A phenylalanine on a loop was the most distinctive residue of this site on the target, a PEBP family protein from Halanaerobium. The binder was a helical minibinder of 94 residues. Every structure and every effect on binding described here was a computational prediction, not a measurement.

Target sequence: MEEDLVIKSSFEDGGYIPEEYTADGKDISPPVIIENVLPEAETLAIIVDDPDAPGGAFTHWLIWNISADVKEILKNIEKKEKAKGLNGALQGKNDFNNLGYMGPAPPSGVHTYRFFIYALDAELNLKAGADKETLLNSMEGHVLQKAVLKGEYTR

Starting binder: SEAEKALDEEIKEKLKKIFKRAKVEVSEEELKEIVKALKEIAKEAKEKKIPPTSENEQKMIEKLREKMKNPKIKEAIEKESYAFDNMFIFLLKQ

The predicted pose of the binder on its target:
Amino acid sequence: MEEDLVIKSSFEDGGYIPEEYTADGKDISPPVIIENVLPEAETLAIIVDDPDAPGGAFTHWLIWNISADVKEILKNIEKKEKAKGLNGALQGKNDFNNLGYMGPAPPSGVHTYRFFIYALDAELNLKAGADKETLLNSMEGHVLQKAVLKGEYTR
Amino acid sequence: SEAEKALDEEIKEKLKKIFKRAKVEVSEEELKEIVKALKEIAKEAKEKKIPPTSENEQKMIEKLREKMKNPKIKEAIEKESYAFDNMFIFLLKQ
Repeated sequence: MEEDLVIKSSFEDGGYIPEEYTADGKDISPPVIIENVLPEAETLAIIVDDPDAPGGAFTHWLIWNISADVKEILKNIEKKEKAKGLNGALQGKNDFNNLGYMGPAPPSGVHTYRFFIYALDAELNLKAGADKETLLNSMEGHVLQKAVLKGEYTR
Repeated sequence: SEAEKALDEEIKEKLKKIFKRAKVEVSEEELKEIVKALKEIAKEAKEKKIPPTSENEQKMIEKLREKMKNPKIKEAIEKESYAFDNMFIFLLKQ
């Protein structure tokens, strides 16, 4: 039986995101565990957004060209163009115009944050600092697997 | 100072992205006015040691909105409240 791509972190799917990974805490990226990547995959990409944000989905993290053999991404990836410790991985600009991860800070109510992971059949020819639309366009035609982990947060 | 100019430029670039999302064109003069207002509101909050709660951040957003003359900018600030909440969180940490 073929198993689907899985993304895990320090919170259960549908569970609350620990404060450490939010604007109320350390505002650092959570750890990511990846399972069941197809052998054909060359790279992974992660997109985090908040679909509950006023004005439409708000992008919180863009990272791509992670080697497909990476099984664990440690927390607190530096907010720079290159992801330290993930040789070859590059980060984009979130919707607050920062490189790398920005933690939840919902203005009201409980928001659901979507941690998408994509297994891709190619390395993307995409420079650091790209936005979500540019990343999605670059991935078109290359996606082998897709999965999502959902986390909730409220202030 | 160079640090203050760097901060102003960083705020301005964030504002450009916010207003692009809101589909509102903002002049360079309007951007400078918004940067100034943001910094004044954040400075006052820091001096008064106002707790960084969502309620207090929404009050700061309303103060910003009240300082603006252009109704499209006022509307954009309201619609992009998520981004402006994050702007004040950012500024209060500076």

That phenylalanine, target F96, lay against binder N86, M87 and F90 on helix 5. On the same helix, Y82 sat among target P54, F58, P107 and their neighbours, hydrogen bonding to D50, H60 and Y113. Binder K14, K17 and R21 on helix 1 reached the target loop running from K93 to N98, while binder E57 and D85 formed salt bridges with target R155.

## Round 1: T53->Y

Following T53->Y, the binder was predicted to bind much more weakly. T53, in a binder loop, had made no steady target contact, and the variant could not be placed with confidence. The aromatic ring may have been too bulky there, but no lost contact explained the result.

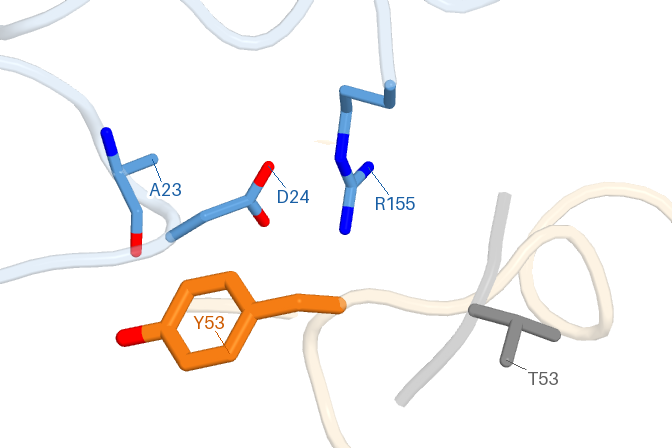
T53->Y overlaid on the earlier pose near target A23, D24 and R155, with the old side chain gray, the new one orange and target residues blue. Throughout, dashed lines are the polar contacts of just the one model drawn; the discussion ignores those that don't recur across predictions.

## Round 2: S81->D

The S81->D mutant was expected to bind far less tightly than the best design so far. Binder S81, on helix 5, had only grazed target P54 and P107, and the mutant had no reliable pose. Those prolines may have left little room for a larger side chain, and they offered a carboxylate no partner.

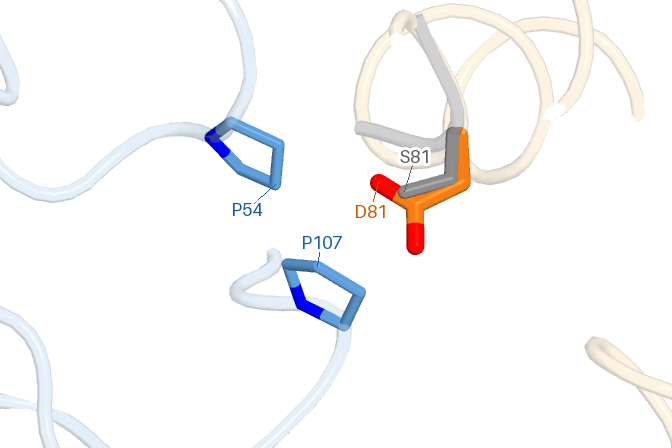
S81->D overlaid on the earlier pose beside target P54 and P107.

## Round 3: N86->T

Predicted binding by the N86->T variant surpassed that of the best design so far. Binder N86 had packed against target F96 and M102, whereas threonine packed against F96 alone. Its methyl group perhaps suited this nonpolar patch better than an amide did. The mutation was carried forward.

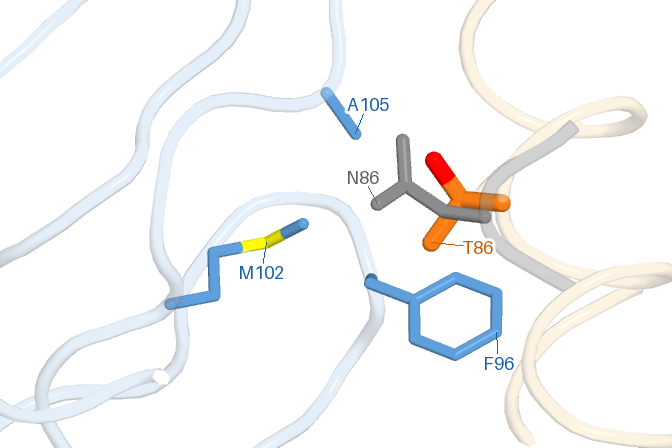
N86->T with target F96, M102 and A105.

## Round 4: M68->Q

When M68->Q was applied, predicted binding stayed about the same. Neither methionine nor glutamine made steady contact with the target from this binder loop, which probably explained the indifference. M68 was retained.

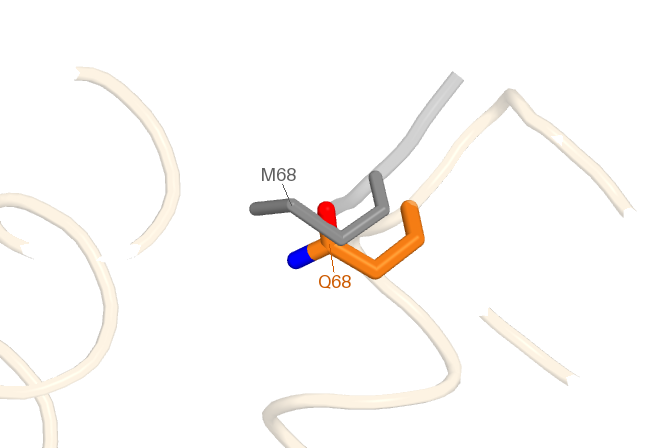
M68->Q, with no target residue close enough to draw.

## Round 5: E80->Q

E80->Q was a large downgrade to predicted binding. Both side chains, in the loop before binder helix 5, only brushed target G55. Nearby, however, binder Y82 lost its hydrogen bond to target D50, and binder A83 came off target F58. Removing the charge may have disturbed how the start of the helix sat.

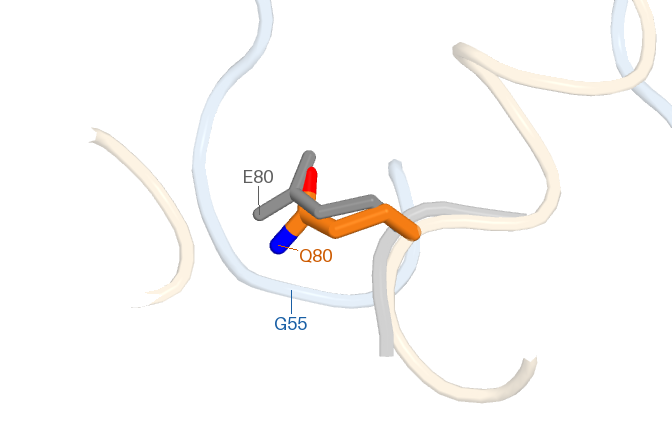
E80->Q beside target G55.

## Round 6: E13->S and E57->A

Following E13->S and E57->A together, the binder was predicted to bind much more weakly. Binder position 13, on helix 1, barely reached target N97 before or after. On helix 3, alanine gave up the salt bridge between E57 and target R155. Binder Y82 also traded its hydrogen bond with target D50 for one to the backbone of A105. The lost salt bridge was a plausible cause, but this round could not separate the mutations.

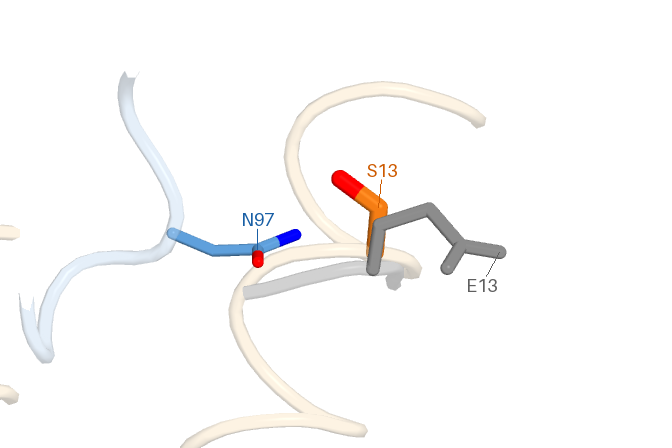
E13->S beside target N97.

## Round 7: K14->N

The K14->N mutant was expected to bind far less tightly than the best design so far. Binder K14 had packed against target F96 while hydrogen bonding to its backbone and to N98. With asparagine, no trustworthy pose emerged. The shorter side chain probably could not both lie along the ring and reach those partners.

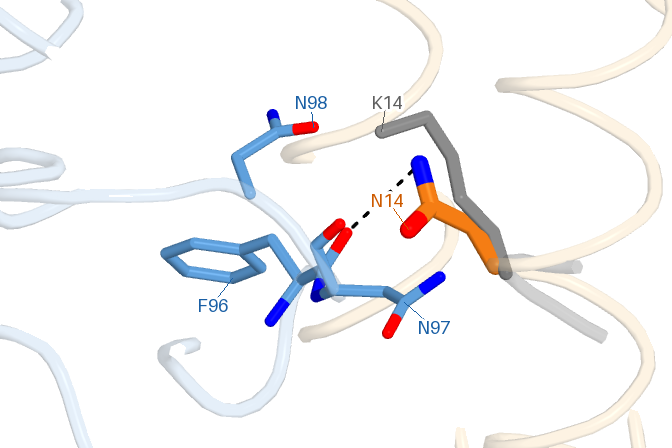
K14->N with target F96, N97 and N98.

## Round 8: R21->L

Predicted binding by the R21->L variant trailed far behind that of the best design so far. Binder R21 had formed a salt bridge with target D95, packed against F58 and D95, and hydrogen bonded to the backbone of G56 and A57. Leucine kept only the packing on D95. Binder K17 gained a salt bridge to D95, but both it and K14 lost a backbone hydrogen bond to the target. The position seemed to need arginine's reach and charged, hydrogen-donating tip.

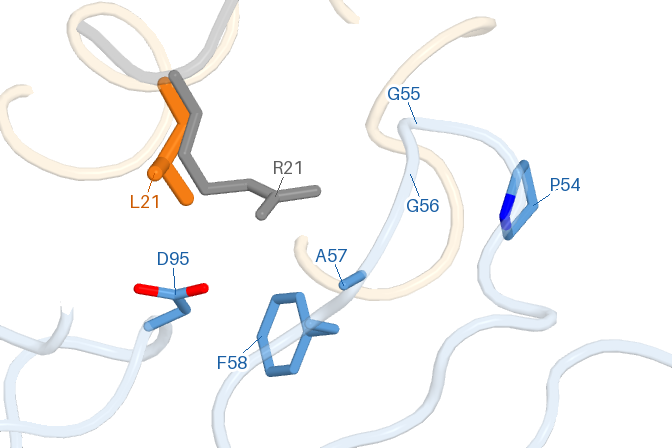
R21->L with target P54 through F58 and D95.

## Round 9: A76->G and L92->F

When A76->G and L92->F were applied together, predicted binding strengthened. Neither binder position, on helices 4 and 5 respectively, touched the target steadily before or after, so the contacts did not explain the gain. Both mutations were carried forward, though neither could be credited alone.

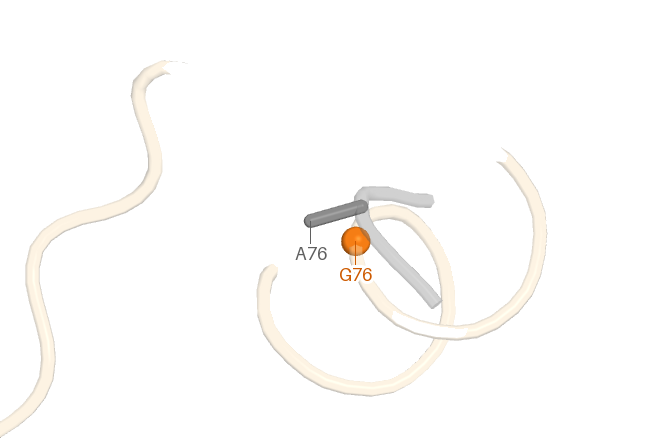
A76->G, with no target residue close enough to draw.

## Round 10: I89->A

I89->A was a downgrade to predicted binding. Binder I89, on helix 5, had lightly touched target A105 and R155, and alanine held no steady contact. Binder Y82 again switched from target D50 to A105. The larger side chain may have helped fill the edge of the interface.

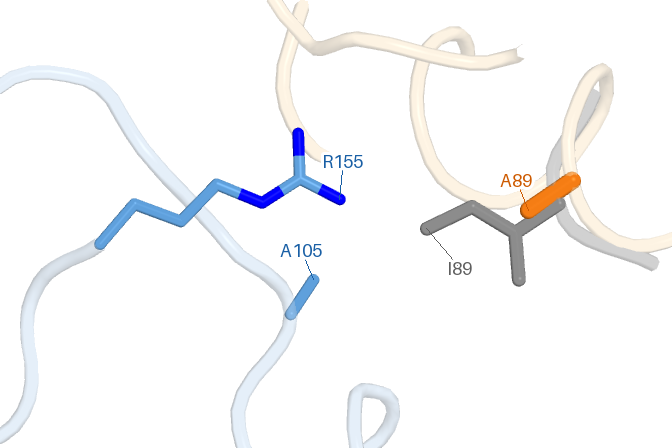
I89->A near target A105 and R155.

## Round 11: E57->I

Following E57->I, the binder was predicted to bind much more weakly. Isoleucine lost the salt bridge to target R155 and made no steady contact in its place. Together with round 6, this suggested that a carboxylate at binder position 57 mattered.

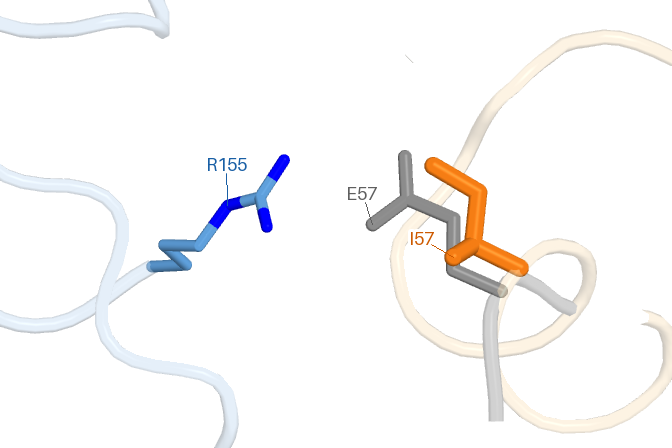
E57->I near target R155.

## Round 12: K14->V and S81->W

The mutant carrying K14->V and S81->W was expected to bind far less tightly than the best design so far, and its pose was uncertain. Valine could not supply the hydrogen bonds of binder K14 to target F96 and N98, while tryptophan put a large ring where serine had just skimmed target P54. Each position had already fared badly when mutated alone, so either could have been responsible.

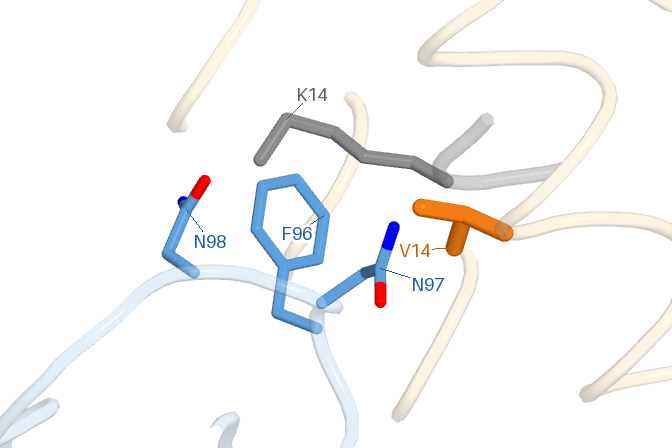
K14->V with target F96, N97 and N98.

## Round 13: D85->T

Predicted binding by the D85->T variant far surpassed that of the best design so far. Binder D85 had formed a salt bridge with target R155, whereas threonine only lightly touched A105, P107 and R155. Binder Y82 left target D50, hydrogen bonded to the backbone of A105, and packed against A105 and P106.

A neutral side chain may have suited this proline-rich loop better, with binder E57 still pairing with target R155. The Y82 shift alone was no explanation, since similar shifts had accompanied losses in rounds 6, 8 and 10. The mutation was carried forward.

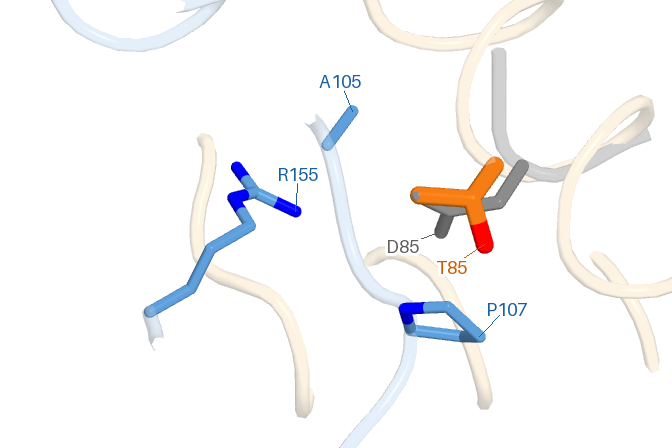
D85->T with target A105, P107 and R155.

## Round 14: I89->V and F90->L

When I89->V and F90->L were applied together, predicted binding weakened sharply. Binder I89 had by now packed against target A23, but valine only grazed A23 and R155. Leucine at 90 still packed against target F96, though without an aromatic ring. Binder S54 came off target R155, and binder Y82 returned to target D50. The smaller side chains may have loosened the fit, but their separate effects were unknown.

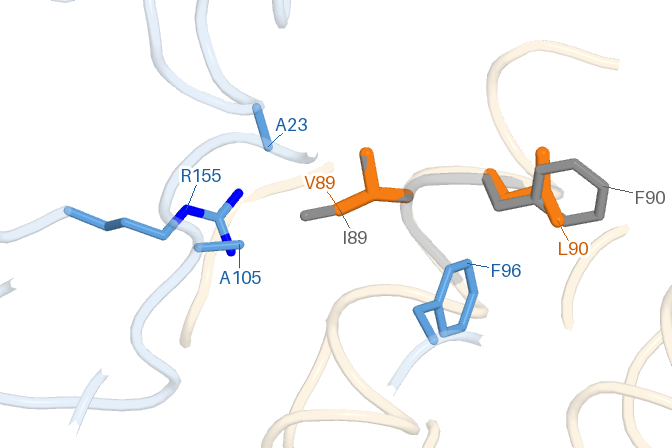
I89->V and F90->L with target A23, F96, A105 and R155.

## Round 15: R21->Y

R21->Y was a large downgrade to predicted binding. Tyrosine barely met target D95, losing arginine's salt bridge, backbone hydrogen bonds and packing on target F58. Binder A83 also lost contact with F58. As with leucine, uncharged bulk seemed a poor substitute for arginine.

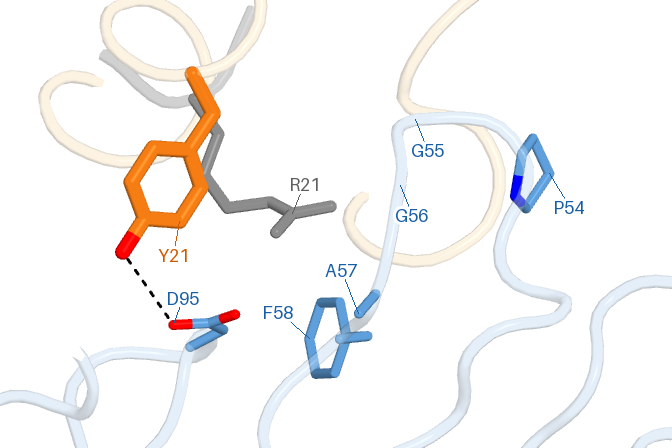
R21->Y with target P54 through F58 and D95.

## The final design

The best design overall came from round 13 and carried A76->G, D85->T, N86->T and L92->F. It had a confidently modelled interface and was predicted to bind far better than the starting binder.

Final binder: SEAEKALDEEIKEKLKKIFKRAKVEVSEEELKEIVKALKEIAKEAKEKKIPPTSENEQKMIEKLREKMKNPKIKEGIEKESYAFTTMFIFLFKQ

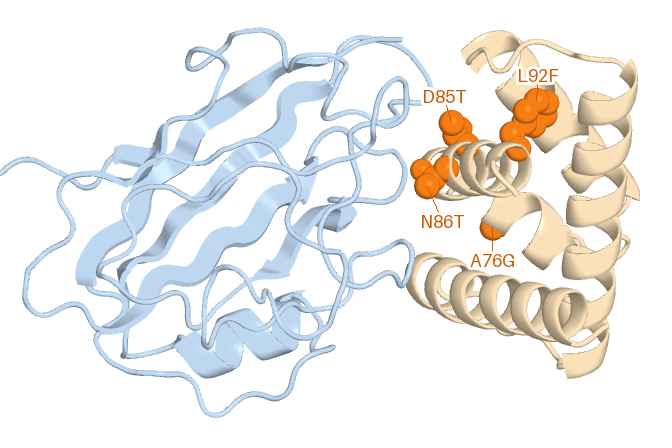
The final complex, with the target pale blue, the binder pale orange and side chains that differ from the start shown as orange spheres.

## What the target wanted

The predictions favored long, positive side chains on binder helix 1: K14 against target F96 and N98, and R21 between target D95 and the G56–A57 backbone. They also favored an acid at binder 57 facing target R155, but a neutral threonine at 85.

On binder helix 5, the favored arrangement put T86, M87 and F90 against target F96, I89 against A23, and Y82 among F58, H60, Y113 and the A105–P107 loop. Y82 and M87 were never mutated, so their importance rested on contacts alone.

The changes to avoid, by these predictions, were replacing binder K14, R21 or E57 with uncharged residues, swapping E80 for glutamine, shrinking I89, and putting larger side chains at 53 or 81.